Interviewer: The target is a thioredoxin family protein from Clostridia: MKGENEKLNLEETMKVKVTIVTLKEPCSACLILNNLVKEIMAKLQNEFNNLDIQYLELSSLAKVHEIEGLEVEKFPAIIVNDEQVTAGELPDINYLISAIEWGSERHE

The starting design is an 85-residue minibinder: PSPYFNIEEIVDYALKNGDEEIIFALALLFLLSGNEEIKEVVVKALSKLDKKKRKKLAERFEKYVKKNGYGFNEDDVEFLLKALQ

A model of the two together, with the target as the first chain:
Amino acid sequence: MKGENEKLNLEETMKVKVTIVTLKEPCSACLILNNLVKEIMAKLQNEFNNLDIQYLELSSLAKVHEIEGLEVEKFPAIIVNDEQVTAGELPDINYLISAIEWGSERHE
Amino acid sequence: PSPYFNIEEIVDYALKNGDEEIIFALALLFLLSGNEEIKEVVVKALSKLDKKKRKKLAERFEKYVKKNGYGFNEDDVEFLLKALQ
């Protein structure tokens, strides 16, 4: 069973870490995107009970290399487990959901 | 004023620089939040766009809402689409 929004407790559902990386002093456009991401994640947390959402706020770009899964240094960035889904642009909610669904499945 | 940053300044910047992404993002933020202050600013911003840009945004907006399958309020979606006509 793969690629579906899995809610059944009868099957193995893996924890999915979602890391949201934002700048502490974002530009005006980035402020809007940051709030949009927060609203999206709040609604997704109601649909998925296996999300571990981590918000990271950067005061500078000096430590970006320490963030696992951050491939493009554009913010806000959304990283699902170790795959960056969004880089400083409007989130594709279906792609984000697909990444969460994939991560929710057991893979060997 | 607004609990969200200086939205009017952001809208003016977006319109002056042709940054339709910011206006589209504001419209989505209204739909997800239900914030009436954001709604009023979005309507004002949309009314300043020429007809070609409004049509482009309306098509993109319809696509985004349909594609994402997210529980958007139908009345709010219809409101925005009418404002884009």

Where do they meet?

Designer: On a largely nonpolar target surface: the helical stretch from Ser28 to Glu47, the Leu90 to Asp92 loop, and the helix beginning at Ile93. The binder lays its second helix across the middle, flanked by its N-terminal region on one side and its fourth helix and following loop on the other. Every structure and change in binding here is computed, not measured. Each round modifies the baseline, the best design so far.

Interviewer: Would Tyr4Val/Tyr64Lys disrupt binding?

Designer: Yes, predicted binding is weaker. On the binder's fourth helix, Tyr64 rests against target Leu90 and Ile93 and hydrogen-bonds to the Pro91 backbone, whereas lysine only grazes that region. Binder Asn68 also loses its bond to the target's Ile93 backbone. Losing the ring at 64 is the likelier cause, since Tyr4 only brushed the target, but the substitutions aren't separated.

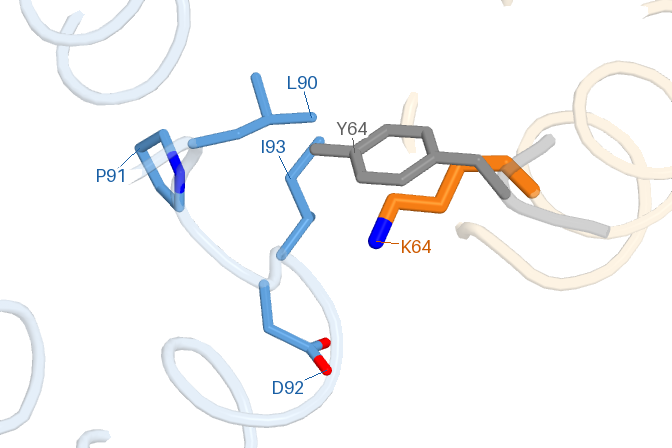
Tyr64Lys beside target Leu90, Pro91, Asp92 and Ile93, with the old side chain gray, the new one orange and target residues blue. Throughout, dashed lines are the polar contacts of just the one model drawn; the text goes by what most predictions agree on, which may be fewer bonds.

Interviewer: Is it true that Leu26Phe would leave binding unaffected?

Designer: No, predicted binding drops sharply, and no reliable bound arrangement emerges. Leu26, on the binder's second helix, touches target Ile32. Phenylalanine is also nonpolar, so its larger, rigid ring is the probable difficulty.

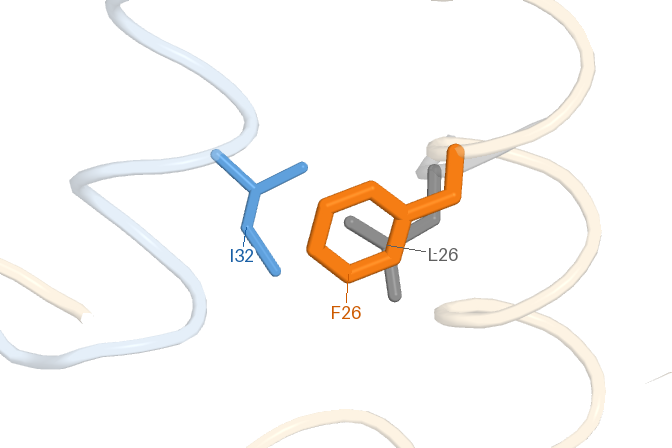
Leu26Phe beside target Ile32.

Interviewer: Is Phe24Trp a neutral change?

Designer: No, it's predicted to be highly detrimental. Phe24, on the same helix, leans on target Leu90. With tryptophan the binder's placement becomes uncertain, so I can only suggest that this baseline accommodates the larger ring poorly.

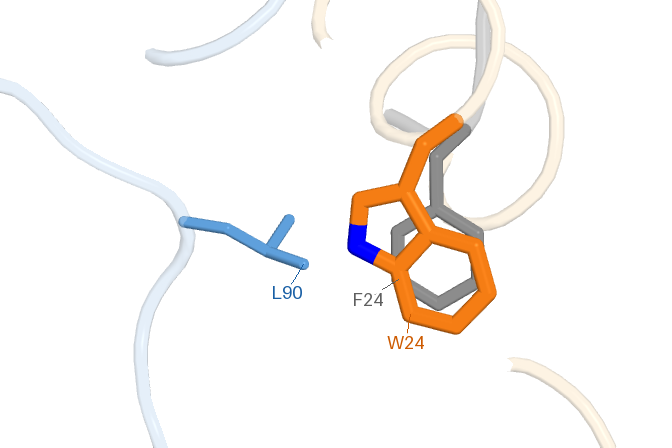
Phe24Trp beside target Leu90, with the variant laid onto the earlier design's pose.

Interviewer: Is binding preserved in the Ile10Val/Lys67Arg/Gly69Leu variant?

Designer: Yes, essentially preserved in the prediction. On the first helix, the shorter valine keeps target Ser28 but no longer reaches Ile32. Arginine, positive like lysine, retains the salt bridge to target Asp92 and the backbone hydrogen bond to Asn94. Binder position 69 makes no lasting contact either way. With no gain, the baseline stays.

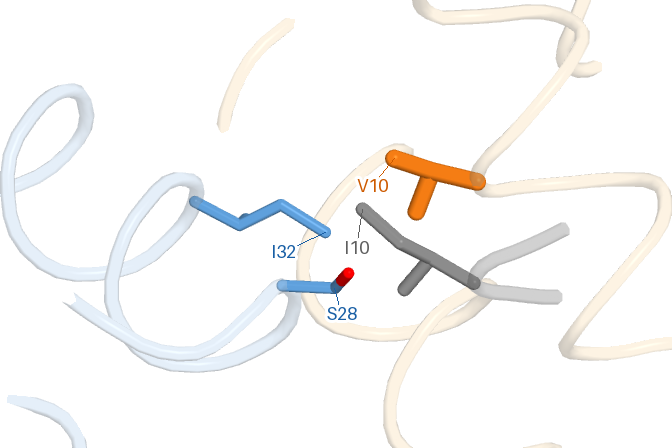
Ile10Val beside target Ser28 and Ile32.

Interviewer: Would Ile22Gln/Leu28Ala/Arg60His disrupt binding?

Designer: Yes, modelled binding declines. Binder Ile22 sits against target Ala29 and Ile32, which polar glutamine only skims. Alanine at 28 touches target Leu36 but gives up Leu90, and histidine loses Arg60's faint touch on Leu90. Thinner nonpolar coverage is a plausible cause, though no single substitution can be blamed.

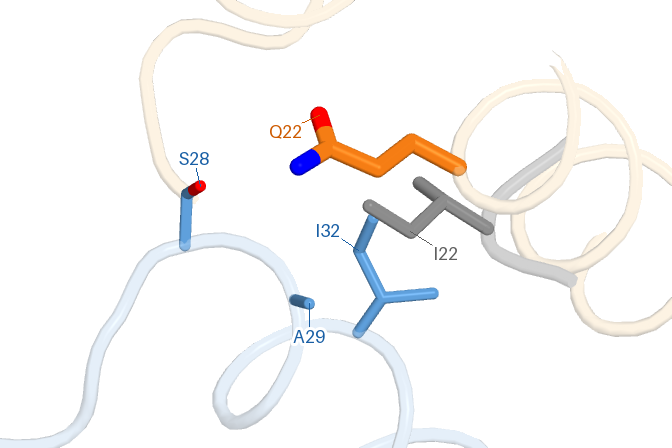
Ile22Gln beside target Ser28, Ala29 and Ile32.

Interviewer: Is it true that Leu32Tyr would leave binding unaffected?

Designer: No, binding is expected to fall steeply. Binder Leu32, on the second helix, nestles among target Leu36, Glu39, Ile40 and Lys43. The tyrosine variant yields no trustworthy complex, perhaps because the longer side chain doesn't fit with the neighbors it has here.

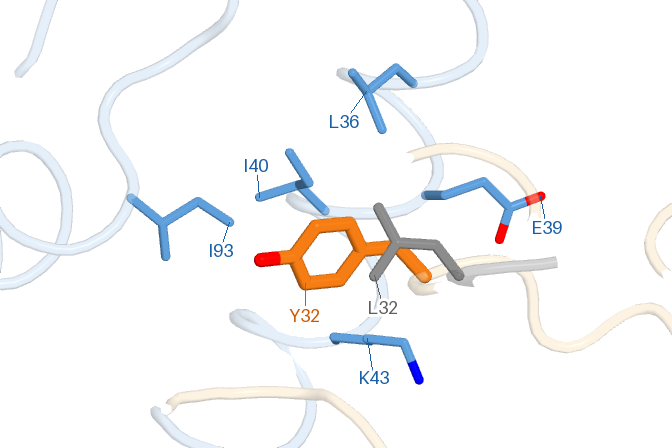
Leu32Tyr beside target Leu36, Glu39, Ile40, Lys43 and Ile93.

Interviewer: Is Tyr70Phe a neutral change?

Designer: No, it's predicted to be beneficial. This residue, in the loop after the fourth helix, lies against target Lys43 and Leu44. Phenylalanine keeps both and adds Ile93. Removing the hydroxyl may let the ring settle more comfortably against those nonpolar side chains. Phe70 joins the baseline.

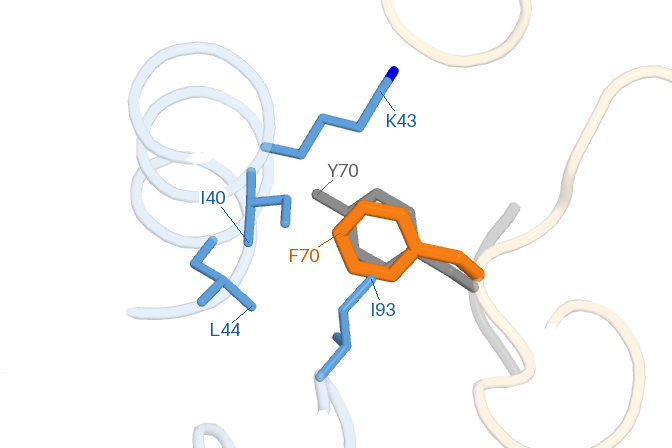
Tyr70Phe beside target Ile40, Lys43, Leu44 and Ile93.

Interviewer: Is binding preserved in the Leu26Ile/Leu29Phe/Phe70Met variant?

Designer: No, it's greatly reduced in the prediction, with no dependable placement of the binder. Leu26 had covered target Ile32, Leu29 had met Asn35 and Leu36, and Phe70 had spanned Lys43, Leu44 and Ile93. All the replacements are nonpolar, so shape seems to matter, but I can't say at which position.

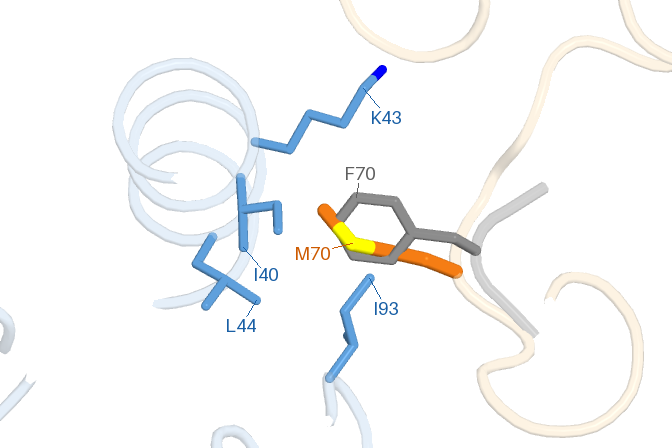
Phe70Met beside target Ile40, Lys43, Leu44 and Ile93.

Interviewer: Would Leu29Phe/Arg60Gln disrupt binding?

Designer: Yes, computed binding is severely disrupted. Binder Phe29 keeps target Asn35 and Leu36 and adds Glu39, while glutamine loses only Arg60's slight touch on Leu90. These contacts don't explain so large a fall. Both variants carrying Phe29 fare badly, which casts suspicion on it without isolating it.

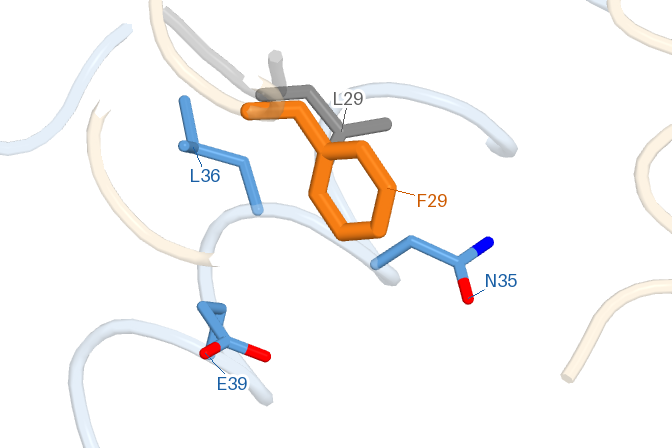
Leu29Phe beside target Asn35, Leu36 and Glu39.

Interviewer: Is it true that Tyr13Arg/Leu28Tyr would leave binding unaffected?

Designer: No, predicted binding drops a long way. Arg13, on the first helix, brushes target Ser28, where tyrosine had no stable contact. In this baseline, binder Leu28 touches target Leu36 and Leu90, and tyrosine adds Ile93. Again, more contact accompanies a poorer result. Crowding or an awkwardly placed hydroxyl is possible, but the contacts don't settle it.

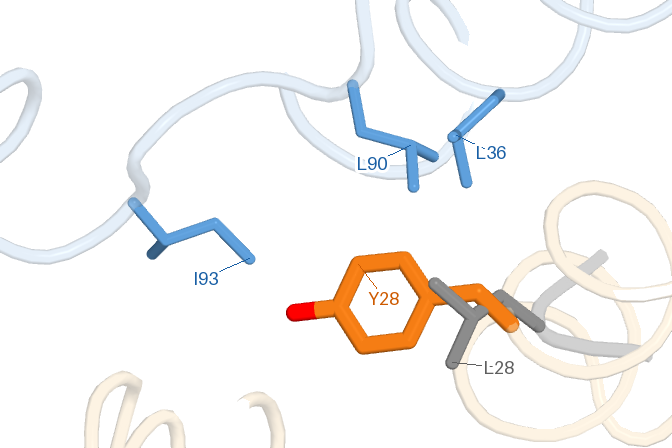
Leu28Tyr beside target Leu36, Leu90 and Ile93.

Interviewer: Is Ala25Leu/Phe30Leu/Leu32Tyr a neutral change?

Designer: No, it's beneficial in the prediction. Binder Ala25 scarcely reached the target, whereas leucine fills in against Ile32, Leu33, Leu36 and Leu90. Binder position 30 has no lasting target contact either way. Tyr32 keeps target Ile40 and Lys43 and trades Glu39 for Leu36. The gain comes despite binder Phe24 losing target Leu90 and binder Asn68 losing its bond to the Asn94 backbone.

Leu32Tyr alone was very damaging on the starting design, so its effect seems to depend on its surroundings, which now also include Phe70. Leu25 is an appealing explanation for the gain, but the credit belongs to the set, and all three enter the baseline.

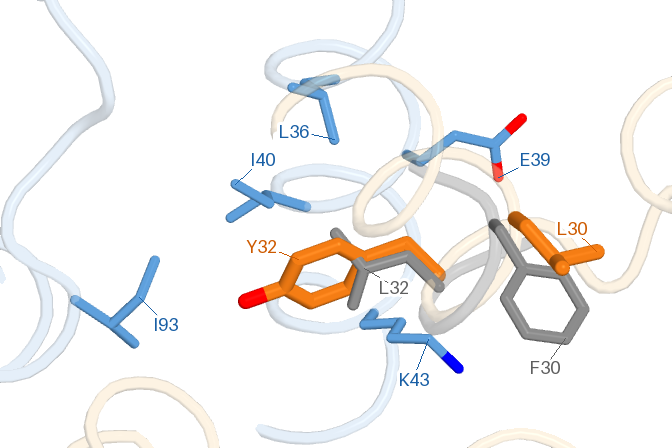
Leu32Tyr and Phe30Leu, shown with target Leu36, Glu39, Ile40, Lys43 and Ile93.

Interviewer: Is binding preserved in the Tyr13Glu/Leu28Ile variant?

Designer: Preserved and improved, by the prediction. Glu13 has no steady contact with the target, and Ile28 touches target Leu36 and Leu90 just as leucine did. The differences appear elsewhere: binder Ile22 gains target Ser28, binder Leu25 gains Ala29 while leaving Leu36, and binder Tyr32 forms a backbone hydrogen bond to Lys43. That suggests a subtle reseating of the second helix, though either substitution could be responsible. Both are carried forward.

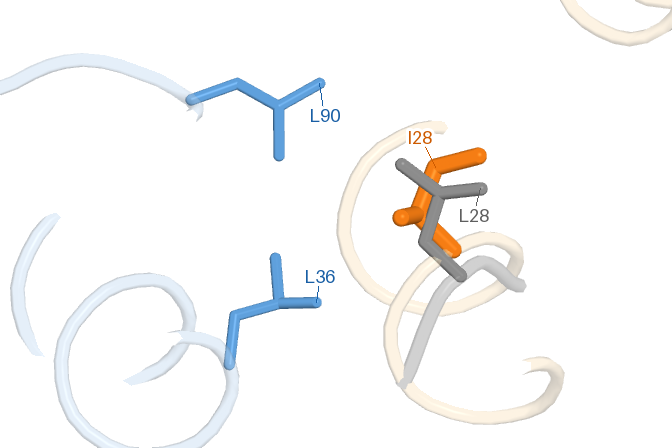
Leu28Ile beside target Leu36 and Leu90.

Interviewer: Would Asn68Thr/Phe70Glu disrupt binding?

Designer: No, modelled binding looks undisturbed. Threonine still touches target Ile93 but lacks asparagine's hydrogen bond to its backbone. Glu70 gives up the ring's contacts with target Leu44, Glu47 and Ile93 and forms a salt bridge with Lys43, though it also sits near the like-charged Glu47. Binder Tyr32 loses its backbone bond too. The new charge pair may offset these losses, and the baseline stands.

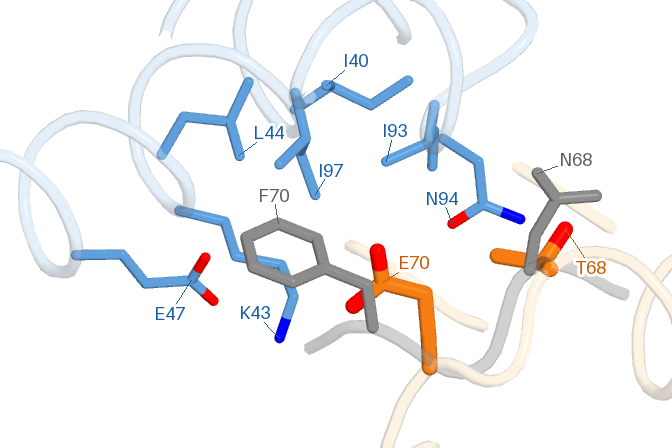
Phe70Glu and Asn68Thr beside target Lys43, Leu44, Glu47, Ile93 and Asn94.

Interviewer: Is it true that Lys53Met would leave binding unaffected?

Designer: Yes, it's predicted to be essentially unaffected. Position 53 is on the fourth helix, away from the interface, and neither side chain engages the target. Lysine stays.

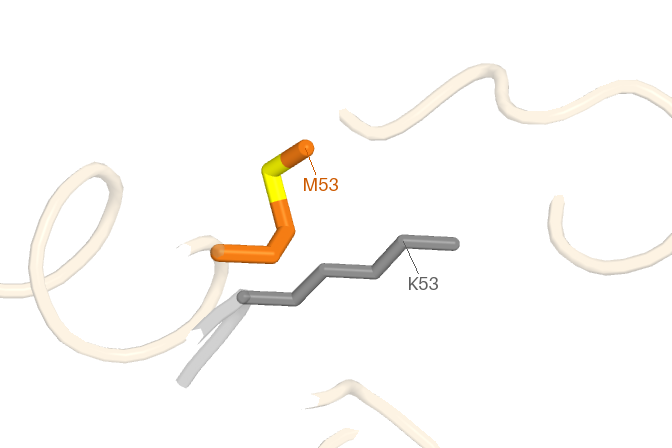
Lys53Met, with no target residue close enough to be drawn.

Interviewer: Is Phe24Trp a neutral change on the present baseline?

Designer: Yes, neutral in the prediction. Tryptophan rests on target Leu90 as phenylalanine does, although binder Phe5 loses target Leu31. The same substitution was very harmful on the starting design, so the intervening changes apparently make room for it or help the interface tolerate it. It adds nothing, so Phe24 remains.

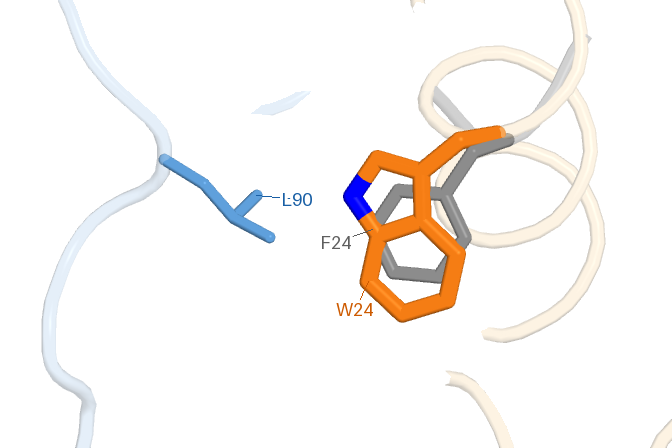
Phe24Trp beside target Leu90.

Interviewer: Is binding preserved in the Ile28Ala/Asn68Met variant?

Designer: No, predicted binding is reduced. Alanine keeps target Leu36 but is too short for Leu90. Methionine loses both Asn68's hydrogen bond and its side-on contact with target Ile93, and binder Tyr32 loses its backbone bond. Both hydrogen bonds also vanished in the neutral Asn68Thr/Phe70Glu round, so I suspect the lost contact with Leu90 or Ile93 matters more.

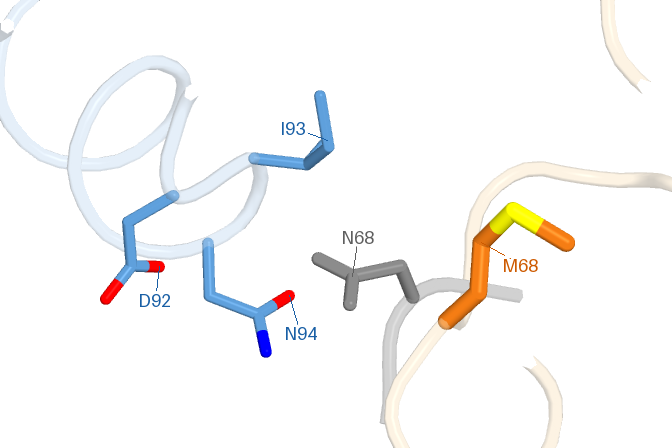
Asn68Met beside target Asp92, Ile93 and Asn94.

Interviewer: Would Leu25Asn disrupt binding?

Designer: Yes, binding is expected to weaken. Binder Leu25 fits against target Ala29, Ile32 and Leu33. Asparagine is similar in shape but polar, and only skims the patch, while binder Ile22 loses target Ser28. As a lone substitution, this supports the idea that position 25 benefits from a nonpolar side chain.

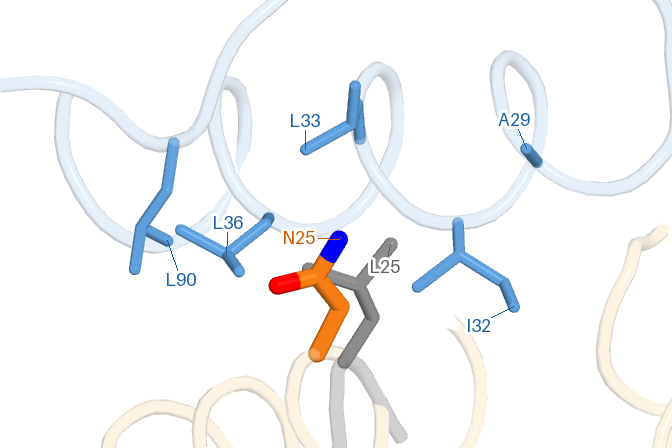
Leu25Asn beside target Ala29, Ile32, Leu33, Leu36 and Leu90.

Interviewer: Which design is best overall?

Designer: The baseline from the Tyr13Glu/Leu28Ile round. It carries Tyr13Glu/Ala25Leu/Leu28Ile/Phe30Leu/Leu32Tyr/Tyr70Phe, is predicted to bind far better than the start, and has a confidently modelled interface.

Its sequence is: PSPYFNIEEIVDEALKNGDEEIIFLLAILLLYSGNEEIKEVVVKALSKLDKKKRKKLAERFEKYVKKNGFGFNEDDVEFLLKALQ

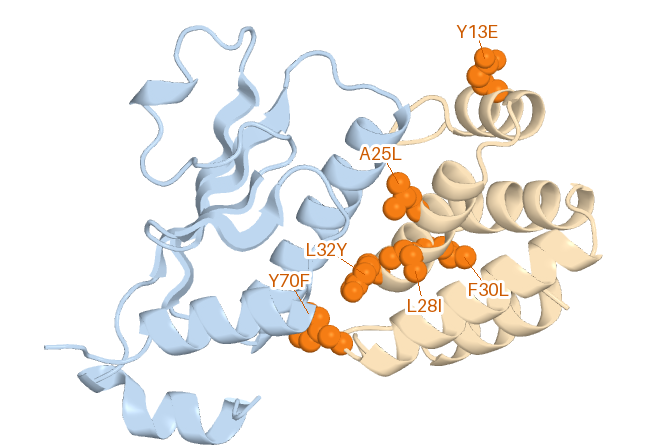
The whole final complex, with the target pale blue, the binder pale orange and side chains that differ from the start as orange spheres.

Interviewer: What does this target want from a binder?

Designer: The predictions favor a closely fitted nonpolar helix with aliphatic side chains at its center. Binder Ile22, Leu25 and Leu26 cover the patch around target Ile32, Ile28 bridges target Leu36 and Leu90, and Leu29 meets Asn35 and Leu36. Rings serve around that center: binder Phe5 by target Leu31, Phe24 and Tyr64 on Leu90, and, given suitable neighbors, Tyr32 against Leu36 and Ile40.

At the rim, they favor keeping a positive residue at binder position 67 for target Asp92, and asparagine at 68 against target Ile93. Phenylalanine beats tyrosine at 70, although glutamate paired with target Lys43 is tolerated alongside Thr68.

They argue against phenylalanine at 26 and asparagine at 25. Less directly, since these came with other substitutions, they disfavor rings at 28 or 29, alanine at 28, glutamine at 22, lysine at 64 and methionine at 68. Larger rings at 24 and 32 need judging afresh in each design, because their predicted effect changes with the rest of the binder.